# Designing a minibinder for a Bacteroidia nucleotidyltransferase domain

The target is a nucleotidyltransferase domain-containing protein from Bacteroidia.

Target sequence: MNRQHINDLDNEIVKRLKPLKPLRIILFGSYAYGTPTDNSDIDICIVMEKVKSKIEEKRKARKLLKGLPIAKDILIPSKSEYDFYKDEFGSVYMDIDKKGKLLWSNT

Starting binder sequence: NPKKVVKEFLDLLKRIQKKGGKMSLKKFKKIFRELFKVLKNAKLSEKEQEEVKHYLSRIHLKVEKMKDRGQKFVDREEIQAFIFLLEKILKIL

Here is the predicted structure of the unmutated complex.
Amino acid sequence: MNRQHINDLDNEIVKRLKPLKPLRIILFGSYAYGTPTDNSDIDICIVMEKVKSKIEEKRKARKLLKGLPIAKDILIPSKSEYDFYKDEFGSVYMDIDKKGKLLWSNT
Amino acid sequence: NPKKVVKEFLDLLKRIQKKGGKMSLKKFKKIFRELFKVLKNAKLSEKEQEEVKHYLSRIHLKVEKMKDRGQKFVDREEIQAFIFLLEKILKIL
């Protein structure tokens, strides 16, 4: 029932982030993993086809999510960056790919 | 060898912290990528590998956030956080 379940907050996150045209939206960190070592905010990885400016894309994402329990960590990798690091020992993207909660995918 | 590499990185960060200096993010990333390679090959139990991966991913997340901000230098609070996480890894090794 817990993190396997897509809840109302998860659906709202997806709805608000759709204007960025993401390839994937994945929750990570203590909220998604349920670890007792971190009691922190919702952390969101937004995989994009291309990223011209990470600063600008993060600014847009934070604006779209305003009013929600905001993610403390927003990562916006390009697809190529995500695919490169997901197999790298100890990378944050390996954790996200293996343990993250997939909210949405543009298949 | 992995223990030595982690200890050398720790010693560097601690010296920078005590002198009130800054470390370029470029230099930090280069050393950190070497750390990935060395720790991948460390002879650790399955449980120890998972603990090391956990701390490595937390360091990598902080680096990614700095890159995303266009940050050029690692500040004092970030150096302190990196020291904390690297000390956790050292204890496993």
């Amino acid at each position: 029932m817990n993190r396997q379940h897509i809840n109302d907050l998860d659906n709202e996150i997806v709805k608000r982030l759709k204007p960025l045209k993401p390839l994937r939206i994945i929750l990570f960190g203590s909220y998604a993993y349920g670890t007792p070592t971190d009691n922190s905010d919702i952390d969101i990885c937004i995989v994009m086809e291309k990223v011209k400016s990470k600063i600008e894309e993060k600014r847009k994402a934070r604006k779209l999510l305003k009013g929600l329990p905001i993610a403390k960590d927003i990562l916006i990798p390009s697809k190529s960056e995500y695919d490169f690091y997901k197999d790298e020992f100890g990378s944050v993207y390996m954790d996200i790919d293996k343990k993250g909660k997939l909210l949405w995918s543009n298949t | 060898n992995p223990k030595k590499v982690v200890k050398e990185f720790l010693d560097l960060l601690k010296r920078i912290q005590k002198k009130g200096g800054k470390m370029s993010l470029k230099k930090f990333k280069k050393i950190f990528r070497e750390l990935f390679k060395v720790l991948k090959n460390a002879k650790l139990s399955e449980k120890e590998q998972e603990e090391v991966k956990h701390y490595l991913s937390r360091i990598h997340l902080k680096v990614e956030k700095m890159k995303d901000r266009g940050q050029k230098f690692v500040d004092r609070e970030e150096i302190q956080a990196f020291i904390f996480l690297l000390e956790k890894i050292l204890k496993i090794l």

Every structure here is a computed model, and every binding outcome is a prediction rather than a measurement.

## Round 1: K40I

Q: Does K40I make the starting binder, our first template, less effective at binding the target?

A: Yes, it is predicted to be less effective. K40, on the binder's second helix, rests against target loop residue F89. With isoleucine, the binder has no reliable placement. Lysine's long, flexible chain may reach that ring more easily.

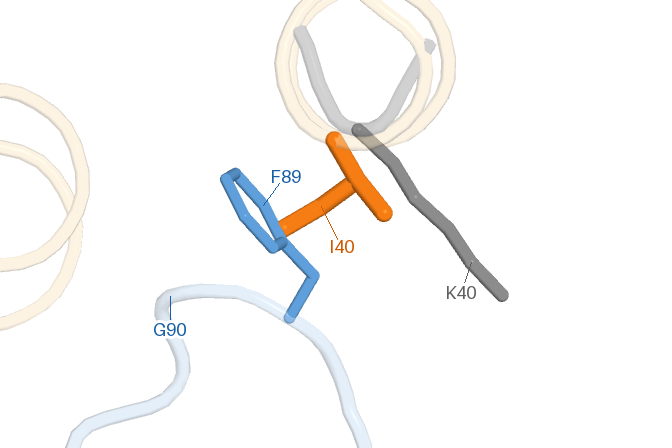
K40I overlaid on the template's pose near target F89 and G90, with the old side chain gray, the new one orange and target residues blue. Throughout, dashed lines are the polar contacts of just the one model drawn; the text follows the consensus of the predictions, so the two can differ.

## Round 2: E64F

Q: After E64F, does the binder attach better than before?

A: No, it is expected to attach less well. E64, on the binder's third helix, forms a salt bridge with target K54 and a hydrogen bond with target Y93. Phenylalanine can form neither, and its pose is uncertain. The ring may be too bulky here.

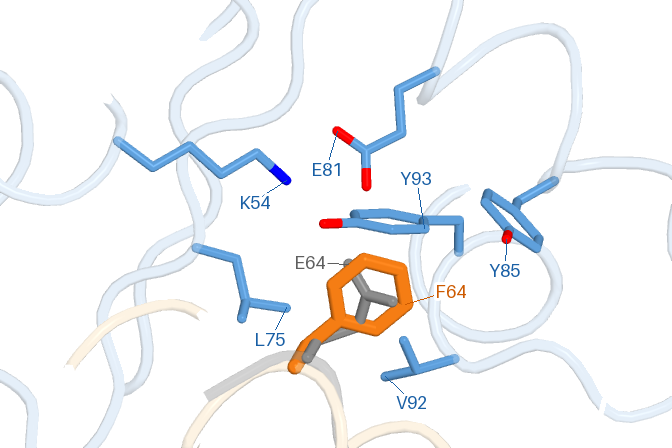
E64F beside target K54, E81 and Y93.

## Round 3: S57A

Q: Is S57A likely to make the binder stickier?

A: No, it is predicted to be less sticky. S57, on the binder's third helix, touches target V92 and hydrogen-bonds to target D95 and, backbone to backbone, G90. Alanine leaves the docking unsettled, which suggests that serine's small polar side chain matters.

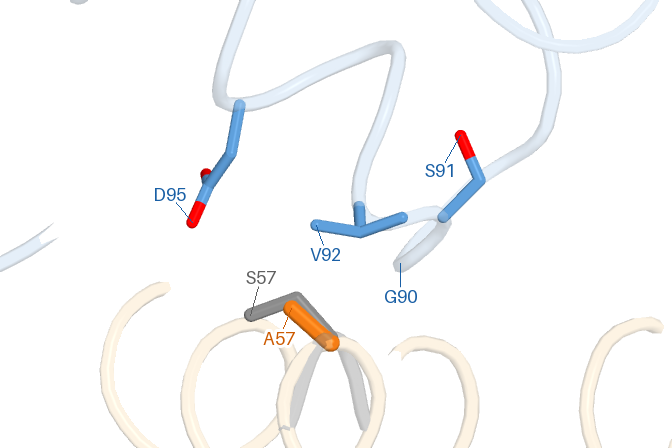
S57A with target G90, V92 and D95.

## Round 4: D68N

Q: Does D68N help or hurt?

A: Neither, by prediction, so the template stays. On the binder's third helix, the neutral amide trades a salt bridge with target K54 for a hydrogen bond to the backbone of target I74. Binder E64 also loses its bridge to K54, while binder Q49 meets target F89. Gains and losses plausibly cancel.

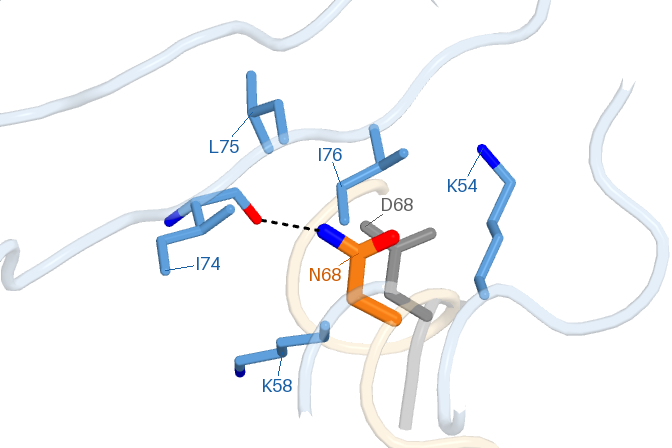
D68N near target K54, K58 and I74.

## Round 5: E64D

Q: Is the E64D variant worse at binding than the template?

A: Yes, it is computed to be worse. Aspartate keeps the charge but is one carbon shorter, and no trustworthy pose emerges. Drawing the charged group toward the helix may spoil the fit against target Y93.

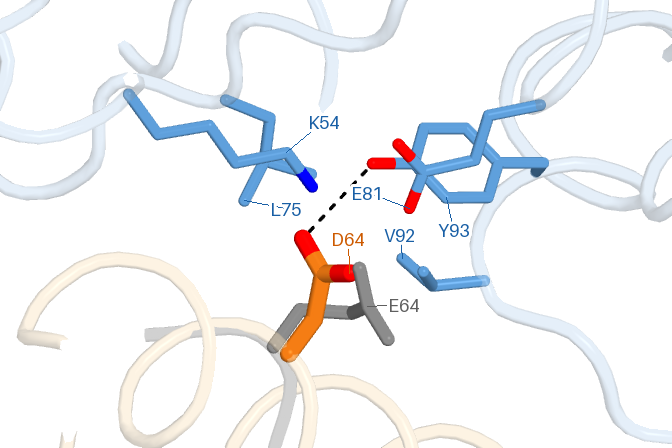
E64D among target K54, V92 and Y93.

## Round 6: R69D

Q: With R69D, does the binder become less sticky?

A: No, it is predicted to become stickier, and R69D joins the template. On the binder's third helix, arginine only grazes target I55, whereas aspartate forms a salt bridge with target K58. A negative charge probably suits this lysine-rich target helix better, even though binder E64 loses its bridge to target K54.

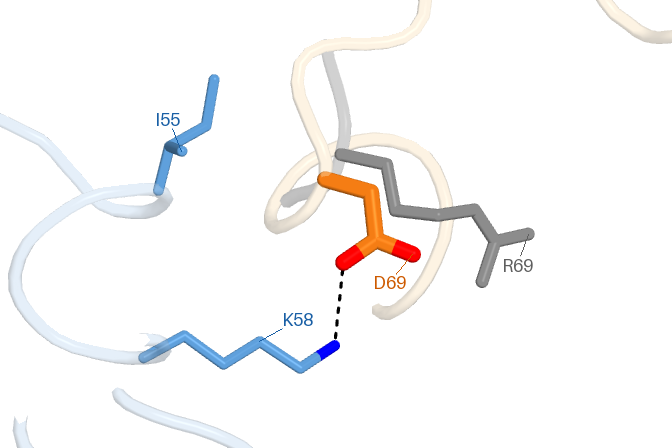
R69D with target I55 and K58.

## Round 7: S57L

Q: Does S57L render the binder less effective?

A: Yes, far less effective in the prediction. Serine's hydrogen bonds with target G90 and D95 give way to an uncertain pose. Leucine has no hydroxyl to offer and probably crowds the target loop where the two backbones meet.

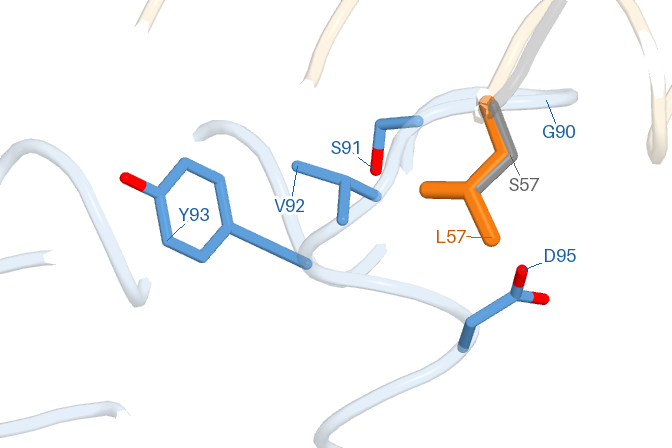
S57L overlaid on the template's pose near target G90, V92 and D95.

## Round 8: R33K

Q: Could you say whether the binder attaches better after R33K?

A: No, modelled attachment is about as before, and R33 stays. This arginine on the binder's second helix hydrogen-bonds to target Y85, which lysine merely brushes. That bond seems to contribute little.

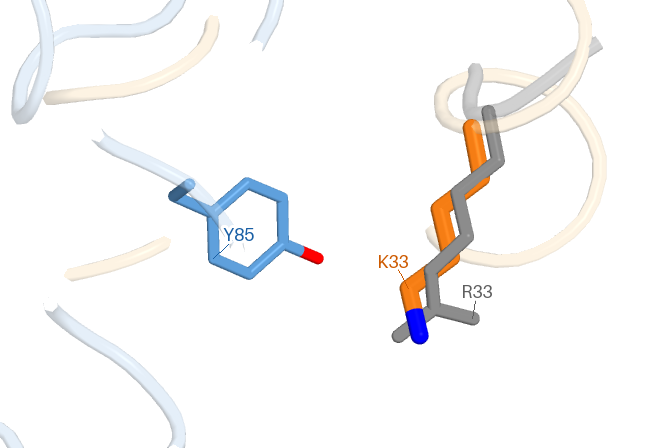
R33K beside target Y85.

## Round 9: D68Q

Q: Is D68Q likely to make the binder stickier?

A: Yes, it is expected to be stickier, and D68Q is carried forward. Glutamine gives up the salt bridge to target K54 but lies against target K54 and L75 and hydrogen-bonds to the backbones of target I74 and I76. Being one carbon longer than asparagine may let it reach both, although round 4 uses a different template.

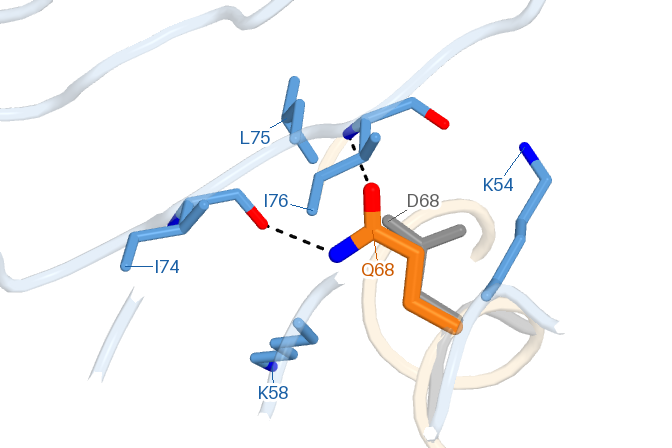
D68Q with target K54, I74, L75 and I76.

## Round 10: K65R

Q: Does K65R help or hurt?

A: It hurts predicted binding. K65, on the binder's third helix, both lies against target D73 and forms a salt bridge with it. Arginine keeps only the bridge, and binder R33 loses contact with target F84. Shape appears to matter alongside charge.

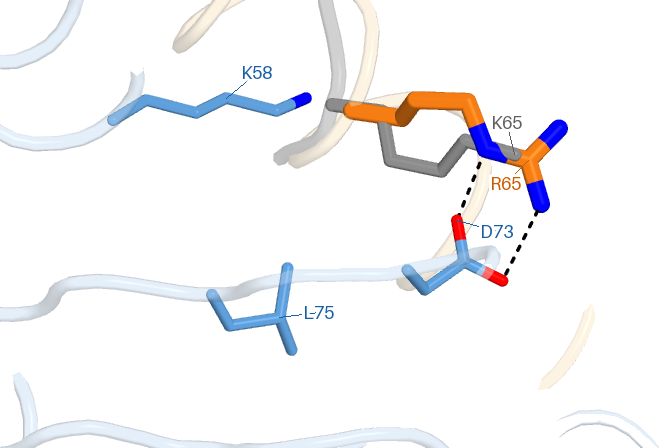
K65R near target K58, D73 and L75.

## Round 11: S57E

Q: Is the S57E variant worse at binding than the template?

A: Yes, it is predicted to be far worse. The backbone bond to target G90 survives, but the hydrogen bond to target D95 is replaced by two neighboring negative charges, which probably repel. Binder L61 also loses target L75, and binder Q68 shifts its contacts.

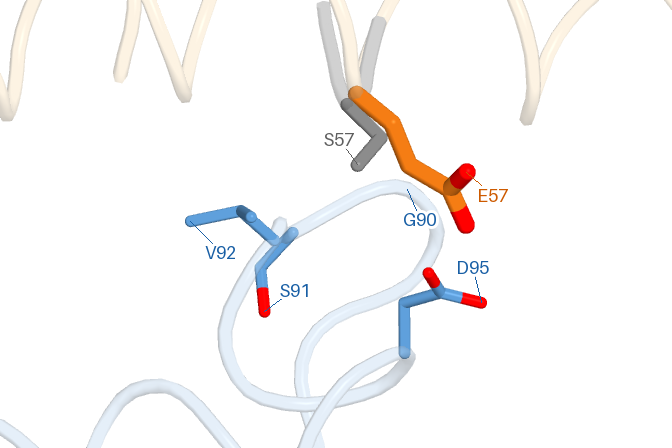
S57E beside target G90 and D95.

## Round 12: L61I

Q: With L61I, does the binder become less sticky?

A: Yes, far less sticky by computation. L61, on the binder's third helix, nestles among target F28, D73, L75 and V92, a largely hydrophobic patch. The isoleucine variant finds no dependable pose. The two residues are the same size, so branching next to the backbone may disturb the fit or the helix.

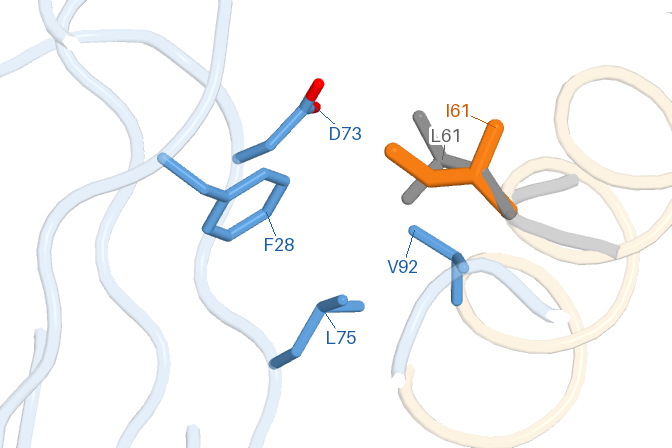
L61I among target F28, D73, L75 and V92.

## Round 13: F36R

Q: Does F36R render the binder less effective?

A: No, it is predicted to be far more effective, and F36R enters the template. On the binder's second helix, phenylalanine leans on target G90 and S91, while arginine forms a salt bridge with target E88. Pairing with this loop's charge seems more valuable than covering its small residues with a ring.

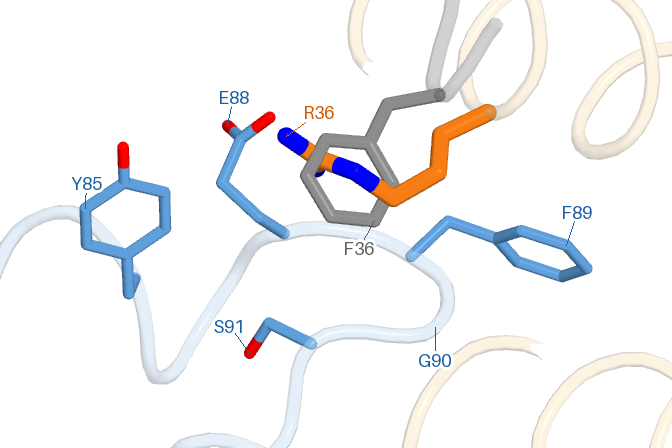
F36R with target E88, G90 and S91.

## Round 14: R36Y

Q: After R36Y, does the binder attach better than before?

A: No, it is expected to attach far less well. Tyrosine touches target F89 and G90 and hydrogen-bonds to the latter's backbone. However, the bridge to target E88 disappears, as does one between binder K67 and target E81. This again points to the value of charge pairing.

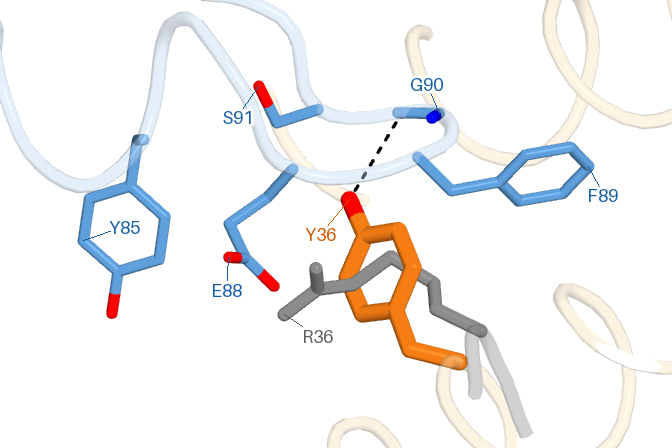
R36Y near target E88, F89 and G90.

## Round 15: E64V

Q: Is E64V likely to make the binder stickier?

A: No, predicted binding is about unchanged, and E64 stays. Valine still sits against target Y93 without the hydrogen bond, and binder K67 loses both its bridge to target E81 and its closeness to the like-charged target K54. On this template, fit against Y93 may matter more than charge at position 64.

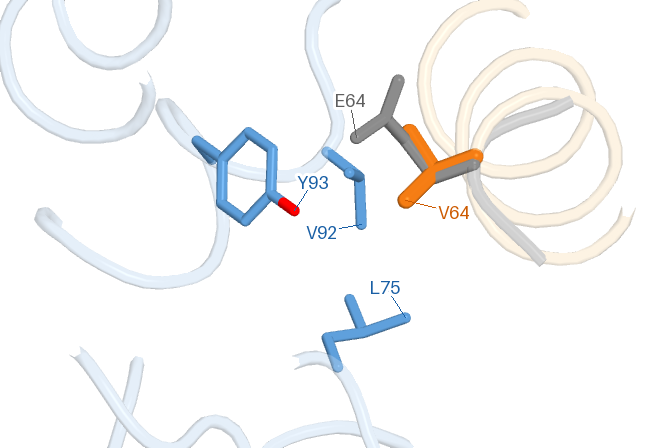
E64V beside target L75, V92 and Y93.

## Round 16: Q17K

Q: Does Q17K help or hurt?

A: Neither, in the model, so it is not kept. Position 17 lies on the binder's first helix, where neither residue makes lasting contact with the target.

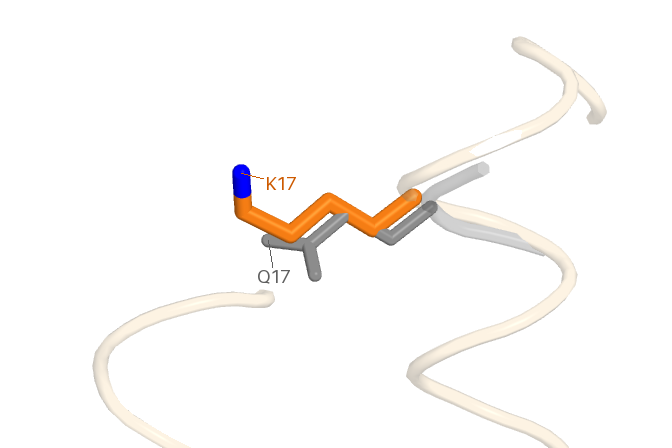
Q17K, with no target residue near enough to draw.

## Round 17: L39V

Q: Is the L39V variant worse at binding than the template?

A: No, it is computed to be about equivalent, and L39 stays. At this spot on the binder's second helix, both hydrophobic residues just skim target F89. Binder R36 gains a hydrogen bond to that residue's backbone, with no clear benefit.

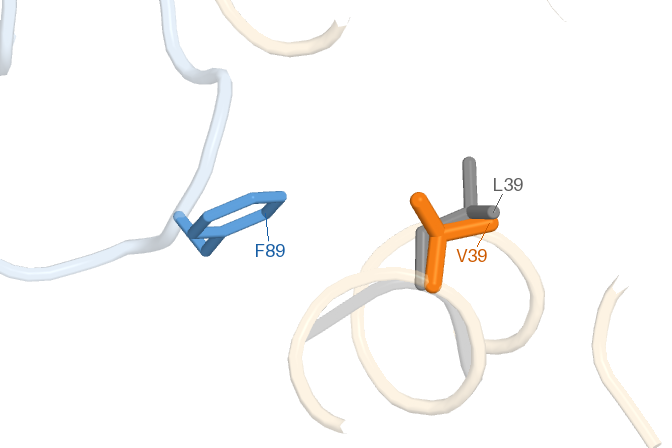
L39V next to target F89.

## Round 18: L39K

Q: With L39K, does the binder become less sticky?

A: Yes, it is predicted to be far less sticky. Lysine makes fuller contact with target F89 than leucine does, but binder R36, K40 and K53 lose their contacts with target E88, F89 and G90, respectively. Another positive charge among these basic residues may push them out of place.

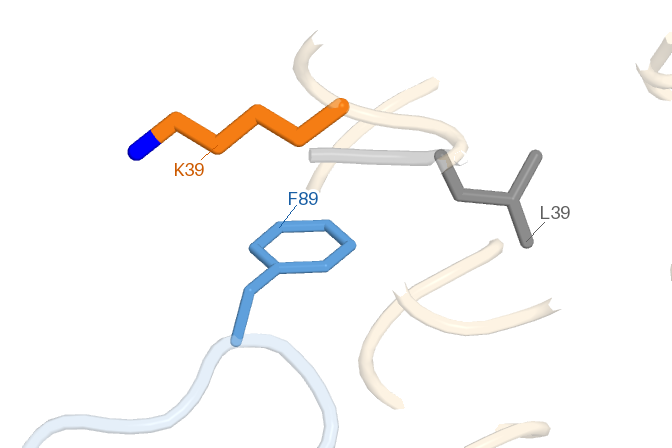
L39K beside target F89.

## Round 19: K29A

Q: Does K29A render the binder less effective?

A: No, it is expected to be about equally effective, and K29 stays. Neither residue at this site on the binder's second helix steadily touches the target. Binder K67 loses its interactions with target K54 and E81, for reasons the contacts do not reveal.

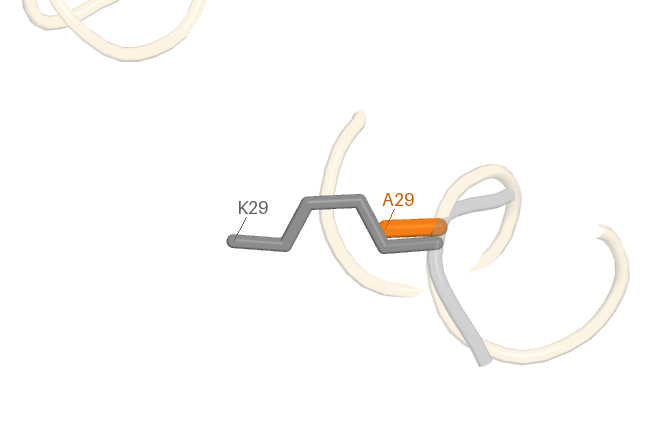
K29A, with no target residue close enough to show.

## What this target wants

The best design combines F36R+D68Q+R69D. It is predicted to bind far better than the start, with a confidently modelled interface.

Final binder sequence: NPKKVVKEFLDLLKRIQKKGGKMSLKKFKKIFRELRKVLKNAKLSEKEQEEVKHYLSRIHLKVEKMKQDGQKFVDREEIQAFIFLLEKILKIL

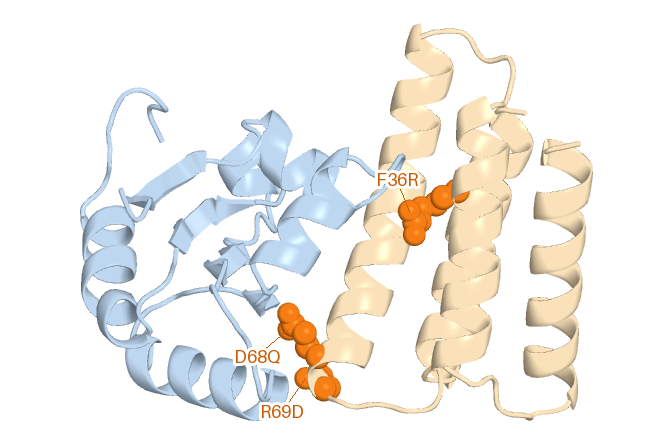
The final complex, with the target pale blue, the binder pale orange and the side chains changed by F36R+D68Q+R69D as orange spheres.

The predictions favor a closely fitted third helix on the binder. It needs a small polar serine at 57 for target G90 and D95, leucine at 61 for the hydrophobic patch, and lysine at 65 for target D73. Glutamate or valine at 64 suits target Y93. Binder H60 lies against target Y85, S91, V92 and Y93, though no round tests it.

Around that core, the predictions favor complementary polar groups: arginine at 36 for target E88, aspartate at 69 for target K58, and glutamine's long amide at 68 for the target backbone at I74 and I76. Near target F89, they prefer lysine at binder position 40 and a hydrophobic residue at 39.

In the binder, they disfavor aromatic rings at 36, lysine at 39, and phenylalanine or aspartate at 64, along with every replacement tried for S57. Even conservative changes deserve caution, since L61I and K65R preserve the general chemistry yet weaken predicted binding.